Q: The target is a DUF3828 domain-containing protein from Flavobacteriales.

Target sequence: MKTIKILLALNFIFFFSSAAPKEKKSETNYNTKEITFDKSELAKKWLIKSIENFFKQNEEFPEMSTITTKVYNDYKIDAMNIDMGTDGSLTMQQFNKKWKKKYDVKYAGYDGFLISAQDSGKVIVAKCELLSSKNNVYVFHVIIKDLTYKGTYTRDIKVIESGKSFLIDDVKELN

Starting minibinder sequence: MSYFIRRLEAAVSKERIAKRSTERLERLLERLERMLRKGRLSEETRNMIEDGREYVREVLRRRAA

This is the structural model for those sequences.
């Protein structure tokens, strides 16, 4: 077809295909290849937003459990409590024995969630690169920066689909 | 106050330190020293950890005498 651009004037008509239907697009359906392609992009956008909001000083995302799977939440709580001497705390040996079949425990990190610091300021995601996408599981190589306390944190983060949204299922602390 | 900070405050309370076994205190001491070496800490958090470490050391010294 002289195609849309030419028809714009002469060809069929208007081919108003041009006007097609923003409405139909908006209503038709959103299960196109682009939606499938966008799952990794949706996961990336969700992850960046979740990380940056987690460290805001409002209470929008105050709890790790709201953005992690229950299993990862339990794993990370155990990691942060190693040798604290409180009820339910594990030794390092007990922690490794409990979790080694499910996580690569040498990357657990013990000093905070997402960043290995007890205090945080303005946190941004400086890089978020998709490493793999398989079976509704997305792994990202992520660089997180704290601009206030000047920390740089390199993480490989596993994200899974959960309902209409996502959850973090692993954070490997590479530094 | 984050979950981690609340747990840290509980771990270094003088009352709780005094009641812990020597073995648990030795592990706690190692953990506190790791935080001081590795962490990016506010002055307030660093002071809390240092005060806790010093009290753990005092208790351990008294038990060794």
């Amino acid at each position: 077809m002289k195609t849309i651009k030419i028809l714009l004037a002469l060809n069929f008509i208007f081919f108003f295909s041009s006007a097609a239907p923003k409405e139909k697009k908006s209503e038709t359906n959103y299960n196109t290849k682009e939606i499938t392609f966008d799952k990794s992009e949706l996961a990336k956008k969700w992850l960046i937003k979740s990380i940056e909001n987690f460290f805001k000083q409002n209470e929008e995302f105050p709890e790790m459990s709201t953005i992690t799977t229950k299993v990862y939440n339990d794993y990370k709580i155990d990691a942060m409590n190693i040798d604290m001497g409180t009820d339910g705390s594990l030794t390092m040996q007990q922690f490794n024995k409990k979790w080694k079949k499910k996580y690569d425990v040498k990357y657990a990190g013990y000093d905070g969630f997402l960043i290995s610091a007890q205090d945080s300021g303005k946190v941004i995601v400086a890089k978020c690169e998709l490493l793999s996408s398989k079976n509704n599981v997305y792994v990202f190589h992520v660089i997180i920066k704290d601009l206030t306390y000047k920390g740089t944190y390199t993480r490989d983060i596993k994200v899974i689909e959960s309902g209409k949204s996502f959850l973090i299922d692993d954070v490997k602390e590479l530094n | 106050m984050s979950y981690f900070i609340r747990r840290l405050e509980a771990a270094v309370s003088k009352e709780r330190i005094a009641k812990r076994s020597t073995e648990r205190l030795e592990r706690l001491l190692e953990r506190l020293e790791r935080m001081l070496r590795k962490g990016r800490l506010s002055e307030e958090t660093r002071n809390m950890i240092e005060d806790g470490r010093e009290y753990v050391r005092e208790v351990l010294r008294r038990r060794a005498a």

A: All the structures and binding outcomes discussed here are computed predictions, not measurements.

Q: What does F4L do in the binder's first helix?

A: It brings a large predicted gain and is carried forward. Phe4 lies against the target's Met80, Met84, Asp111 and Gln118, and leucine keeps all of these but Met84. The binder's Arg40 and Thr45 also lose hydrogen bonds, so the contacts alone don't explain the gain. A smaller, nonaromatic side chain may simply fit better.

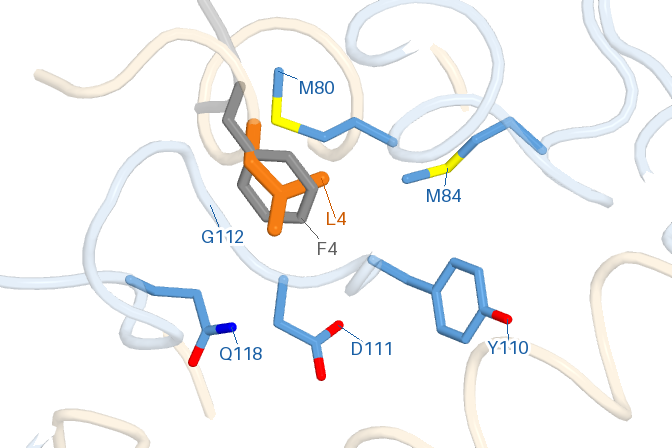
F4L, with the old side chain in gray, the new one in orange, and target residues including Met80, Met84, Asp111 and Gln118 in blue. Throughout, dashed lines are the polar contacts of just the one model drawn; only those that persist from model to model count as bonds in the text.

Q: And Y3K, next door?

A: Predicted affinity decreases sharply, so Tyr3 stays. It rests on the target's Ile77 and Met80 and hydrogen-bonds to Asn81, whereas the lysine variant cannot be placed reliably. A charged tip probably suits that nonpolar patch poorly.

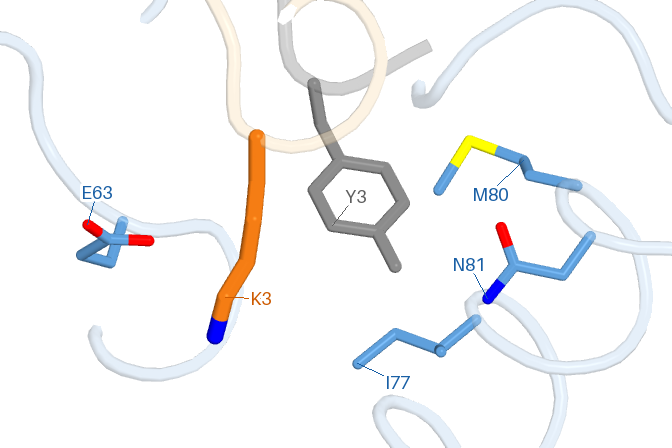
Y3K beside target residues Ile77, Met80 and Asn81.

Q: How does R31M fare, in helix 3?

A: It scores far below the best design so far and is dropped. Arg31 hydrogen-bonds to the target backbone at Met80, Ile82 and Tyr110 and forms a salt bridge with Asp111. Methionine has neither the charge nor the hydrogen-bond donors for that, which may be why no convincing complex emerges.

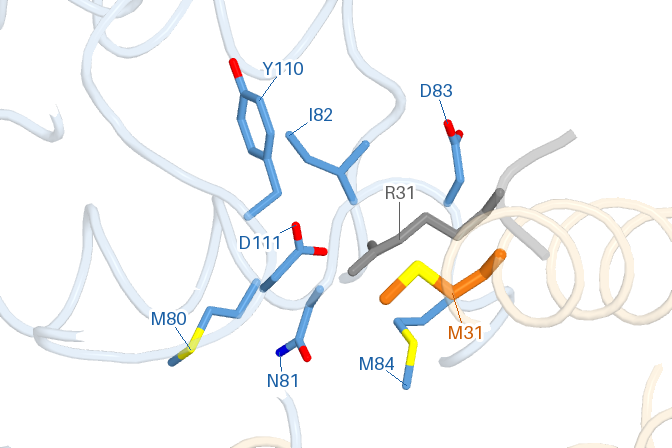
R31M with target residues Met80, Ile82, Tyr110 and Asp111.

Q: What about A11F, back in helix 1?

A: That is a large predicted loss, and alanine is retained. Ala11 sits against the target's Met84, while with phenylalanine the binder's position becomes uncertain. There is likely too little room for a ring.

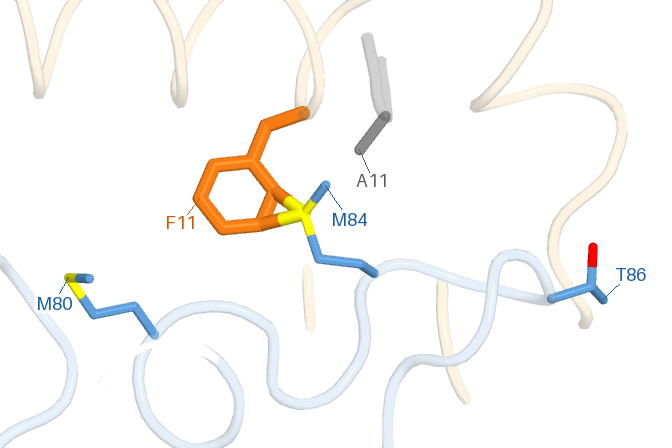
A11F near target residues Met80, Met84 and Thr86.

Q: What happens with L4W+R31V+R40K?

A: Predicted affinity decreases greatly, and none of the three is kept. Beforehand, Leu4 meets the target's Met80, Asp111 and Gln118, Arg31 holds its polar network, and Arg40, in a binder loop, touches the target's Ala117. Afterward there is no dependable arrangement to inspect. Losing Arg31 is a plausible cause given R31M, but this step doesn't separate the mutations.

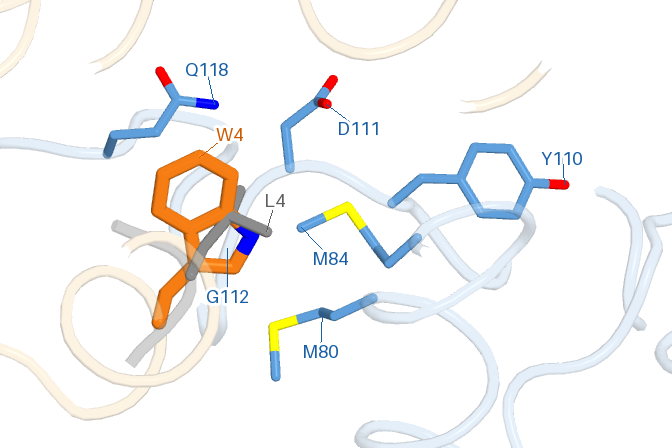
L4W among target residues Met80, Met84, Asp111 and Gln118.

Q: What comes of L28V in helix 3?

A: A large predicted loss, so leucine remains. Leu28 leans on the target's Met84, and the valine variant has no well-defined placement. Valine is shorter and less favorable in a helix, so either reach or helix stability could be responsible.

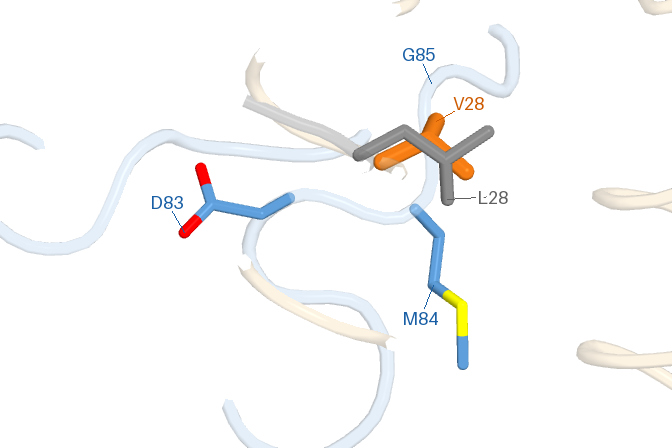
L28V with target residues Asp83, Met84 and Gly85.

Q: And S2E, just ahead of helix 1?

A: It scores below the best design so far and is set aside. Ser2 grazes the target's Gln118, while glutamate finds no lasting partner. The binder's Tyr3 and Ile5 also lose touch with the target's Met80 and Gln118, respectively, suggesting that the start of the helix shifts.

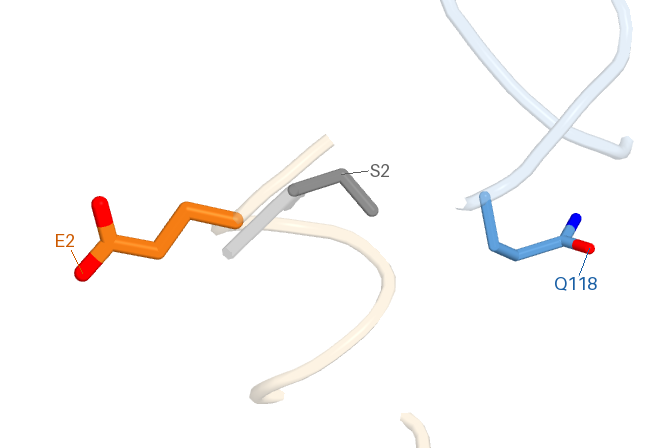
S2E next to the target's Gln118.

Q: How does R7I turn out, in helix 1?

A: Predicted affinity increases, and the mutation is kept. Arg7 hydrogen-bonds to the target's Asn81 and Thr86, whereas isoleucine nestles against Met80, Asn81 and Met84. The binder's Arg31 also gains contact with that Met84, though its Tyr3 loses the bond to Asn81. Covering the methionines with a nonpolar side chain seems to be worth more than those hydrogen bonds.

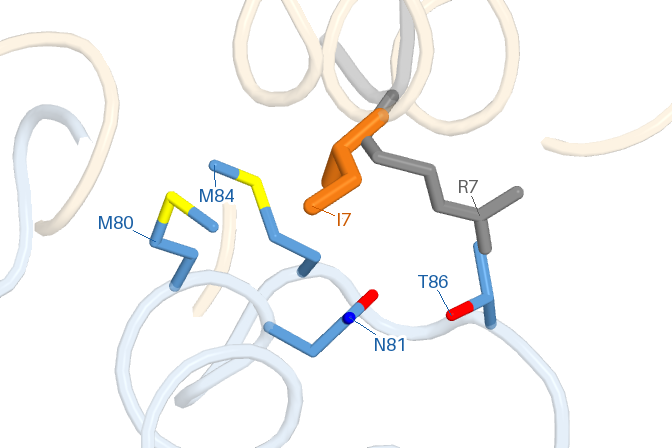
R7I with target residues Met80, Asn81, Met84 and Thr86.

Q: What does K38N do at the end of helix 3?

A: Predicted affinity is essentially unchanged, and Lys38 stays. Lysine has no consistent contact with the target, and asparagine only brushes its Asp111 and Ser116, as might be expected at the edge of an interface.

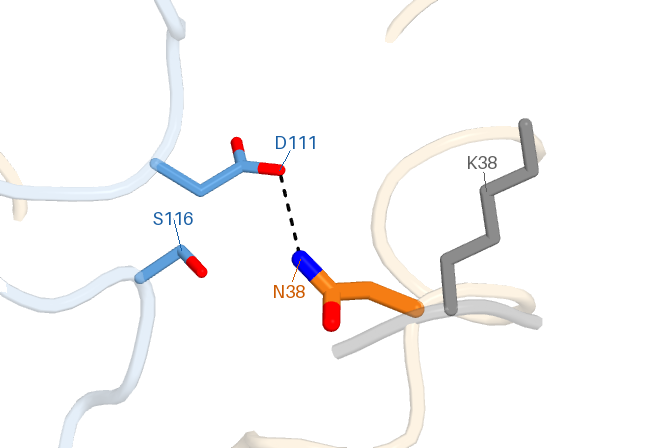
K38N near target residues Asp111 and Ser116.

Q: What about Y3L?

A: This is a predicted gain, and it joins F4L and R7I. By now Tyr3 contacts only the target's Ile77, while leucine reaches both Ile77 and Met80. Taken with Y3K, this suggests that nonpolar contact matters more here than a polar tip.

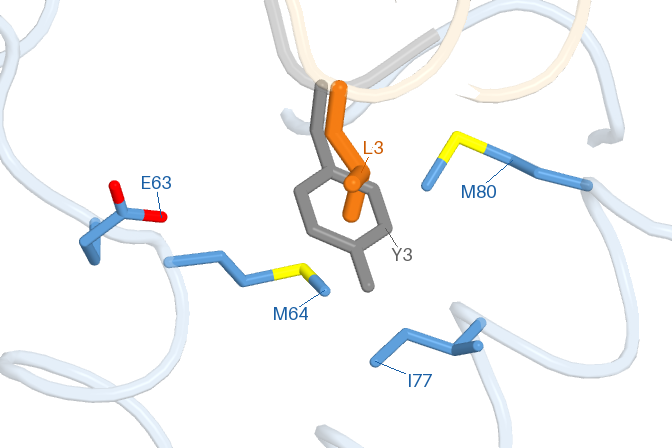
Y3L beside target residues Met64, Ile77 and Met80.

Q: How does I7T+R40E+T45E compare?

A: It scores far below the best design so far and is discarded. Ile7 had covered the target's Met80, Asn81 and Met84, Arg40 its Tyr153, and Thr45, in binder helix 4, its Gln118. The variant yields no trustworthy complex. Threonine offers less nonpolar surface, and the glutamates may be repelled by this aspartate-rich site, but the effects can't be told apart.

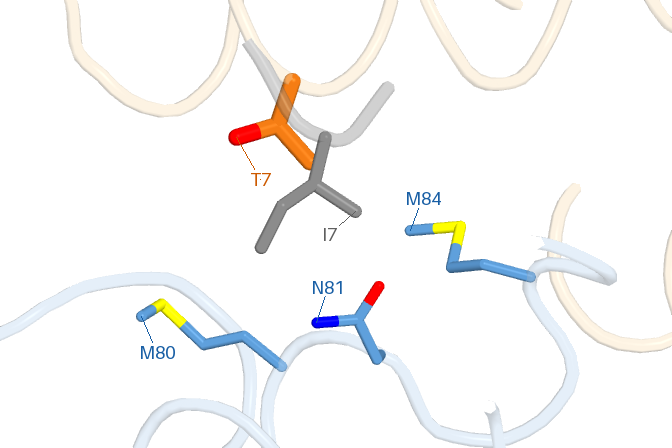
I7T, with the variant laid onto the earlier design's pose, beside target residues Met80, Asn81 and Met84.

Q: And R20N+M35I+G39M?

A: Predicted affinity increases, and all three are carried forward. In a binder loop, Asn20 touches the target's Gly85 and hydrogen-bonds to its backbone, just as arginine did. In helix 3, Ile35 skims the target's Met84 and Asp111, like the methionine before it. Met39, in the following loop, reaches the target's Asp111 and Ala117, where glycine had no stable contact.

Elsewhere, the binder's Arg16 gains contact with the target's Thr86, and Arg40 with the target's Tyr149 and Asp119 backbone. Leu3 and Leu4 let go of the target's Ile77 and Gln118, respectively. The added surface of Met39 is an appealing explanation, but no variant tests it alone.

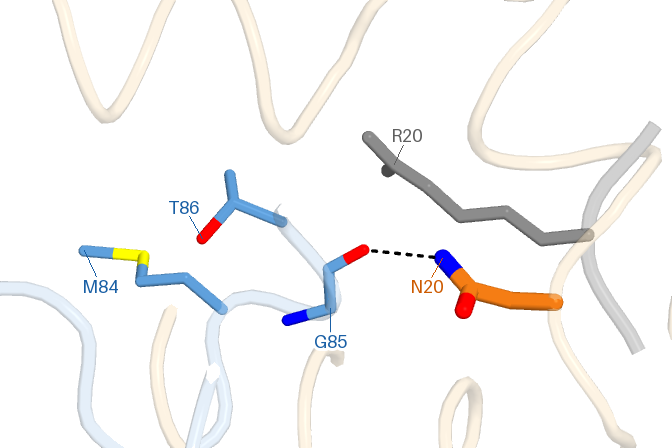
R20N with target residues Met84, Gly85 and Thr86.

Q: What is the effect of R24F in helix 3?

A: A large predicted loss, so it is not adopted. Arg24 lightly touches the target's Ser89, and phenylalanine makes no persistent contact. Meanwhile, the binder's Arg27 gains a salt bridge to the target's Asp83, and Met39 reaches the target's Gln118. These contacts don't account for so large a drop.

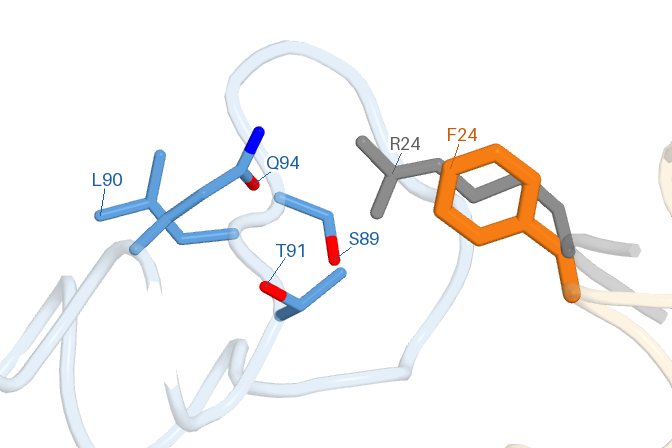
R24F near target residues Ser89, Leu90, Thr91 and Gln94.

Q: And R24Q, at the same position?

A: It scores about level with the best design so far, which keeps Arg24. Glutamine trades a faint contact with the target's Ser89 for one with Asp83, and the binder's Met39 again reaches the target's Gln118. The positive charge therefore looks dispensable, although a polar side chain may be preferred.

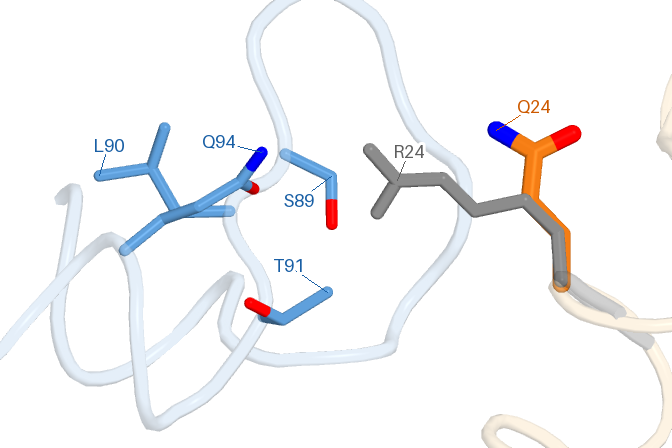
R24Q near target residues Ser89, Leu90, Thr91 and Gln94.

Q: What does L4I change?

A: Predicted affinity holds steady, and Leu4 remains. Both side chains contact the target's Met80 and Asp111, and isoleucine adds Gly112. The binder's Met39 and Arg40 also engage the target's Gln118, without evident benefit. Either of these aliphatic residues appears to fit.

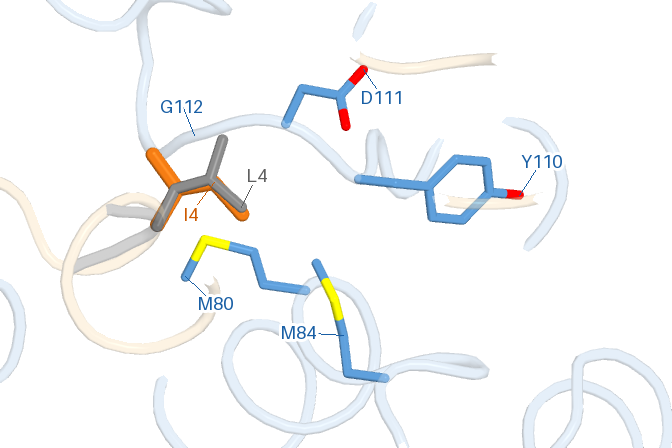
L4I among target residues Met80, Asp111 and Gly112.

Q: How about R27K in helix 3?

A: There is no clear predicted gain or loss, so Arg27 stays. Arginine lies along the target's Asp83 and Thr91, while lysine keeps only Asp83. The Thr91 contact apparently contributes little.

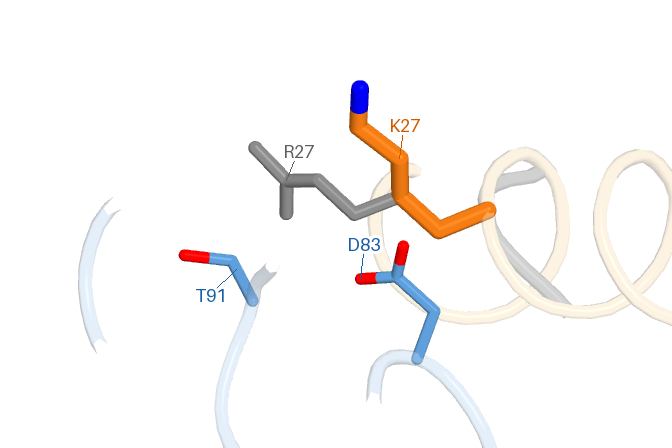
R27K with target residues Asp83 and Thr91.

Q: What follows from L8P+R24Y+L41E?

A: Predicted affinity decreases steeply, and the set is dropped. Leu8 in helix 1 had rested on the target's Met84, while Arg24 and the loop residue Leu41 had just reached the target's Ser89 and Gln118, respectively. How the variant would sit is unresolved. Proline can disrupt a helix, and tyrosine recalls the ring in R24F, but no single mutation can be blamed.

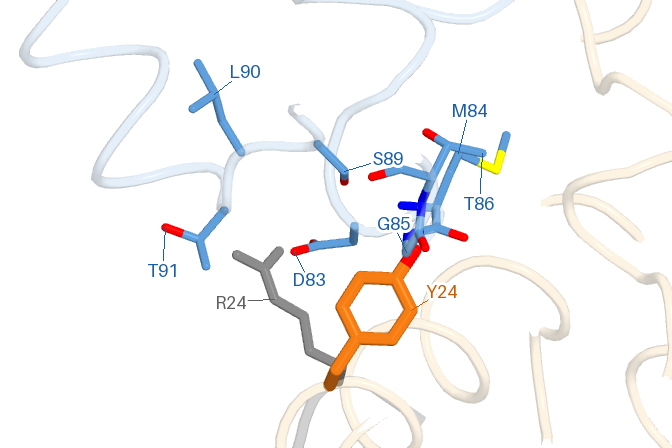
R24Y, with the variant laid onto the earlier design's pose, near target residues Asp83, Ser89 and Thr91.

Q: And L3E+A11V+R27M?

A: It scores far below the best design so far and is not kept. All three positions hold their contacts with the target's Met80, Met84 and Asp83, respectively. Glu3 adds the target's Met64, including a hydrogen bond to its backbone, Val11 adds the target's Thr86, and Met27 loses the target's Thr91.

The binder's Met1, Leu4 and Met39 now touch the target's Gln118, but Ser42 loses its backbone hydrogen bond there. The binder's Arg16 also loses the target's Thr86 and its salt bridge with Asp87. Those losses, or a charge beside the methionines, may outweigh the additions, though the cause isn't isolated.

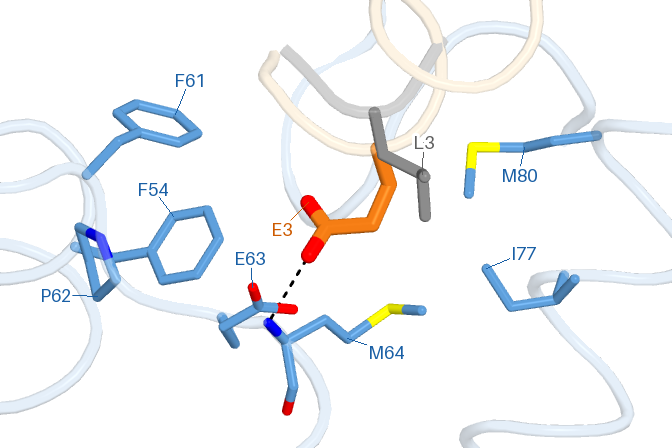
L3E among target residues Phe61, Met64, Ile77 and Met80.

Q: Which design is best overall?

A: The one carrying Y3L+F4L+R7I+R20N+M35I+G39M. It shows a large predicted gain over the start, and its interface is modelled with confidence.

Final sequence: MSLLIRILEAAVSKERIAKNSTERLERLLERLERILRKMRLSEETRNMIEDGREYVREVLRRRAA

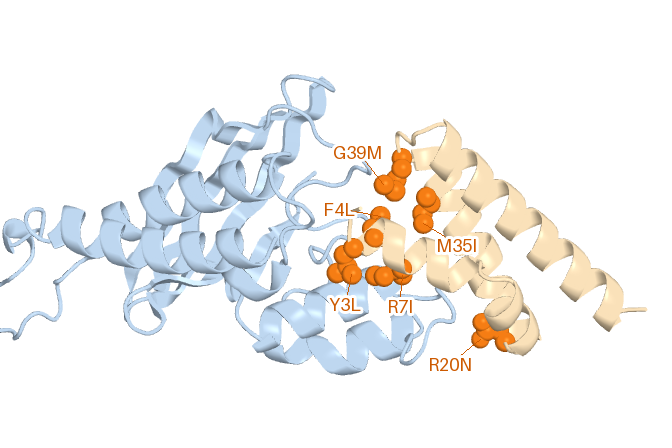
The whole final complex, with the target in pale blue, the binder in pale orange, and side chains that differ from the start as orange spheres.

Q: What does this target want from a binder?

A: The predictions favor a close-fitting aliphatic surface over the target's Met80 and Met84. On the binder, that means leucine at position 3, leucine or isoleucine at 4, isoleucine at 7, a small alanine at 11 and leucine at 28, with Leu8 alongside. They also favor Arg31, which ties the target's backbone to a salt bridge with its Asp111.

Around that core, the binder's Arg16 and Asn20 meet the target loop from Gly85 to Asp87, and its Met39, Arg40, Ser42 and Thr45 meet the target stretch from Ala117 to Asp119, though their separate contributions are untested. The binder tolerates glutamine at 24, lysine at 27 and asparagine at 38.

The predictions argue against replacing Arg31, shortening Leu28, or putting glutamate at 2, lysine at 3 or phenylalanine at 4, 11 or 24. Proline in helix 1 and glutamate at 3, 40, 41 or 45 also deserve caution, although their predicted losses come only in combination with other mutations.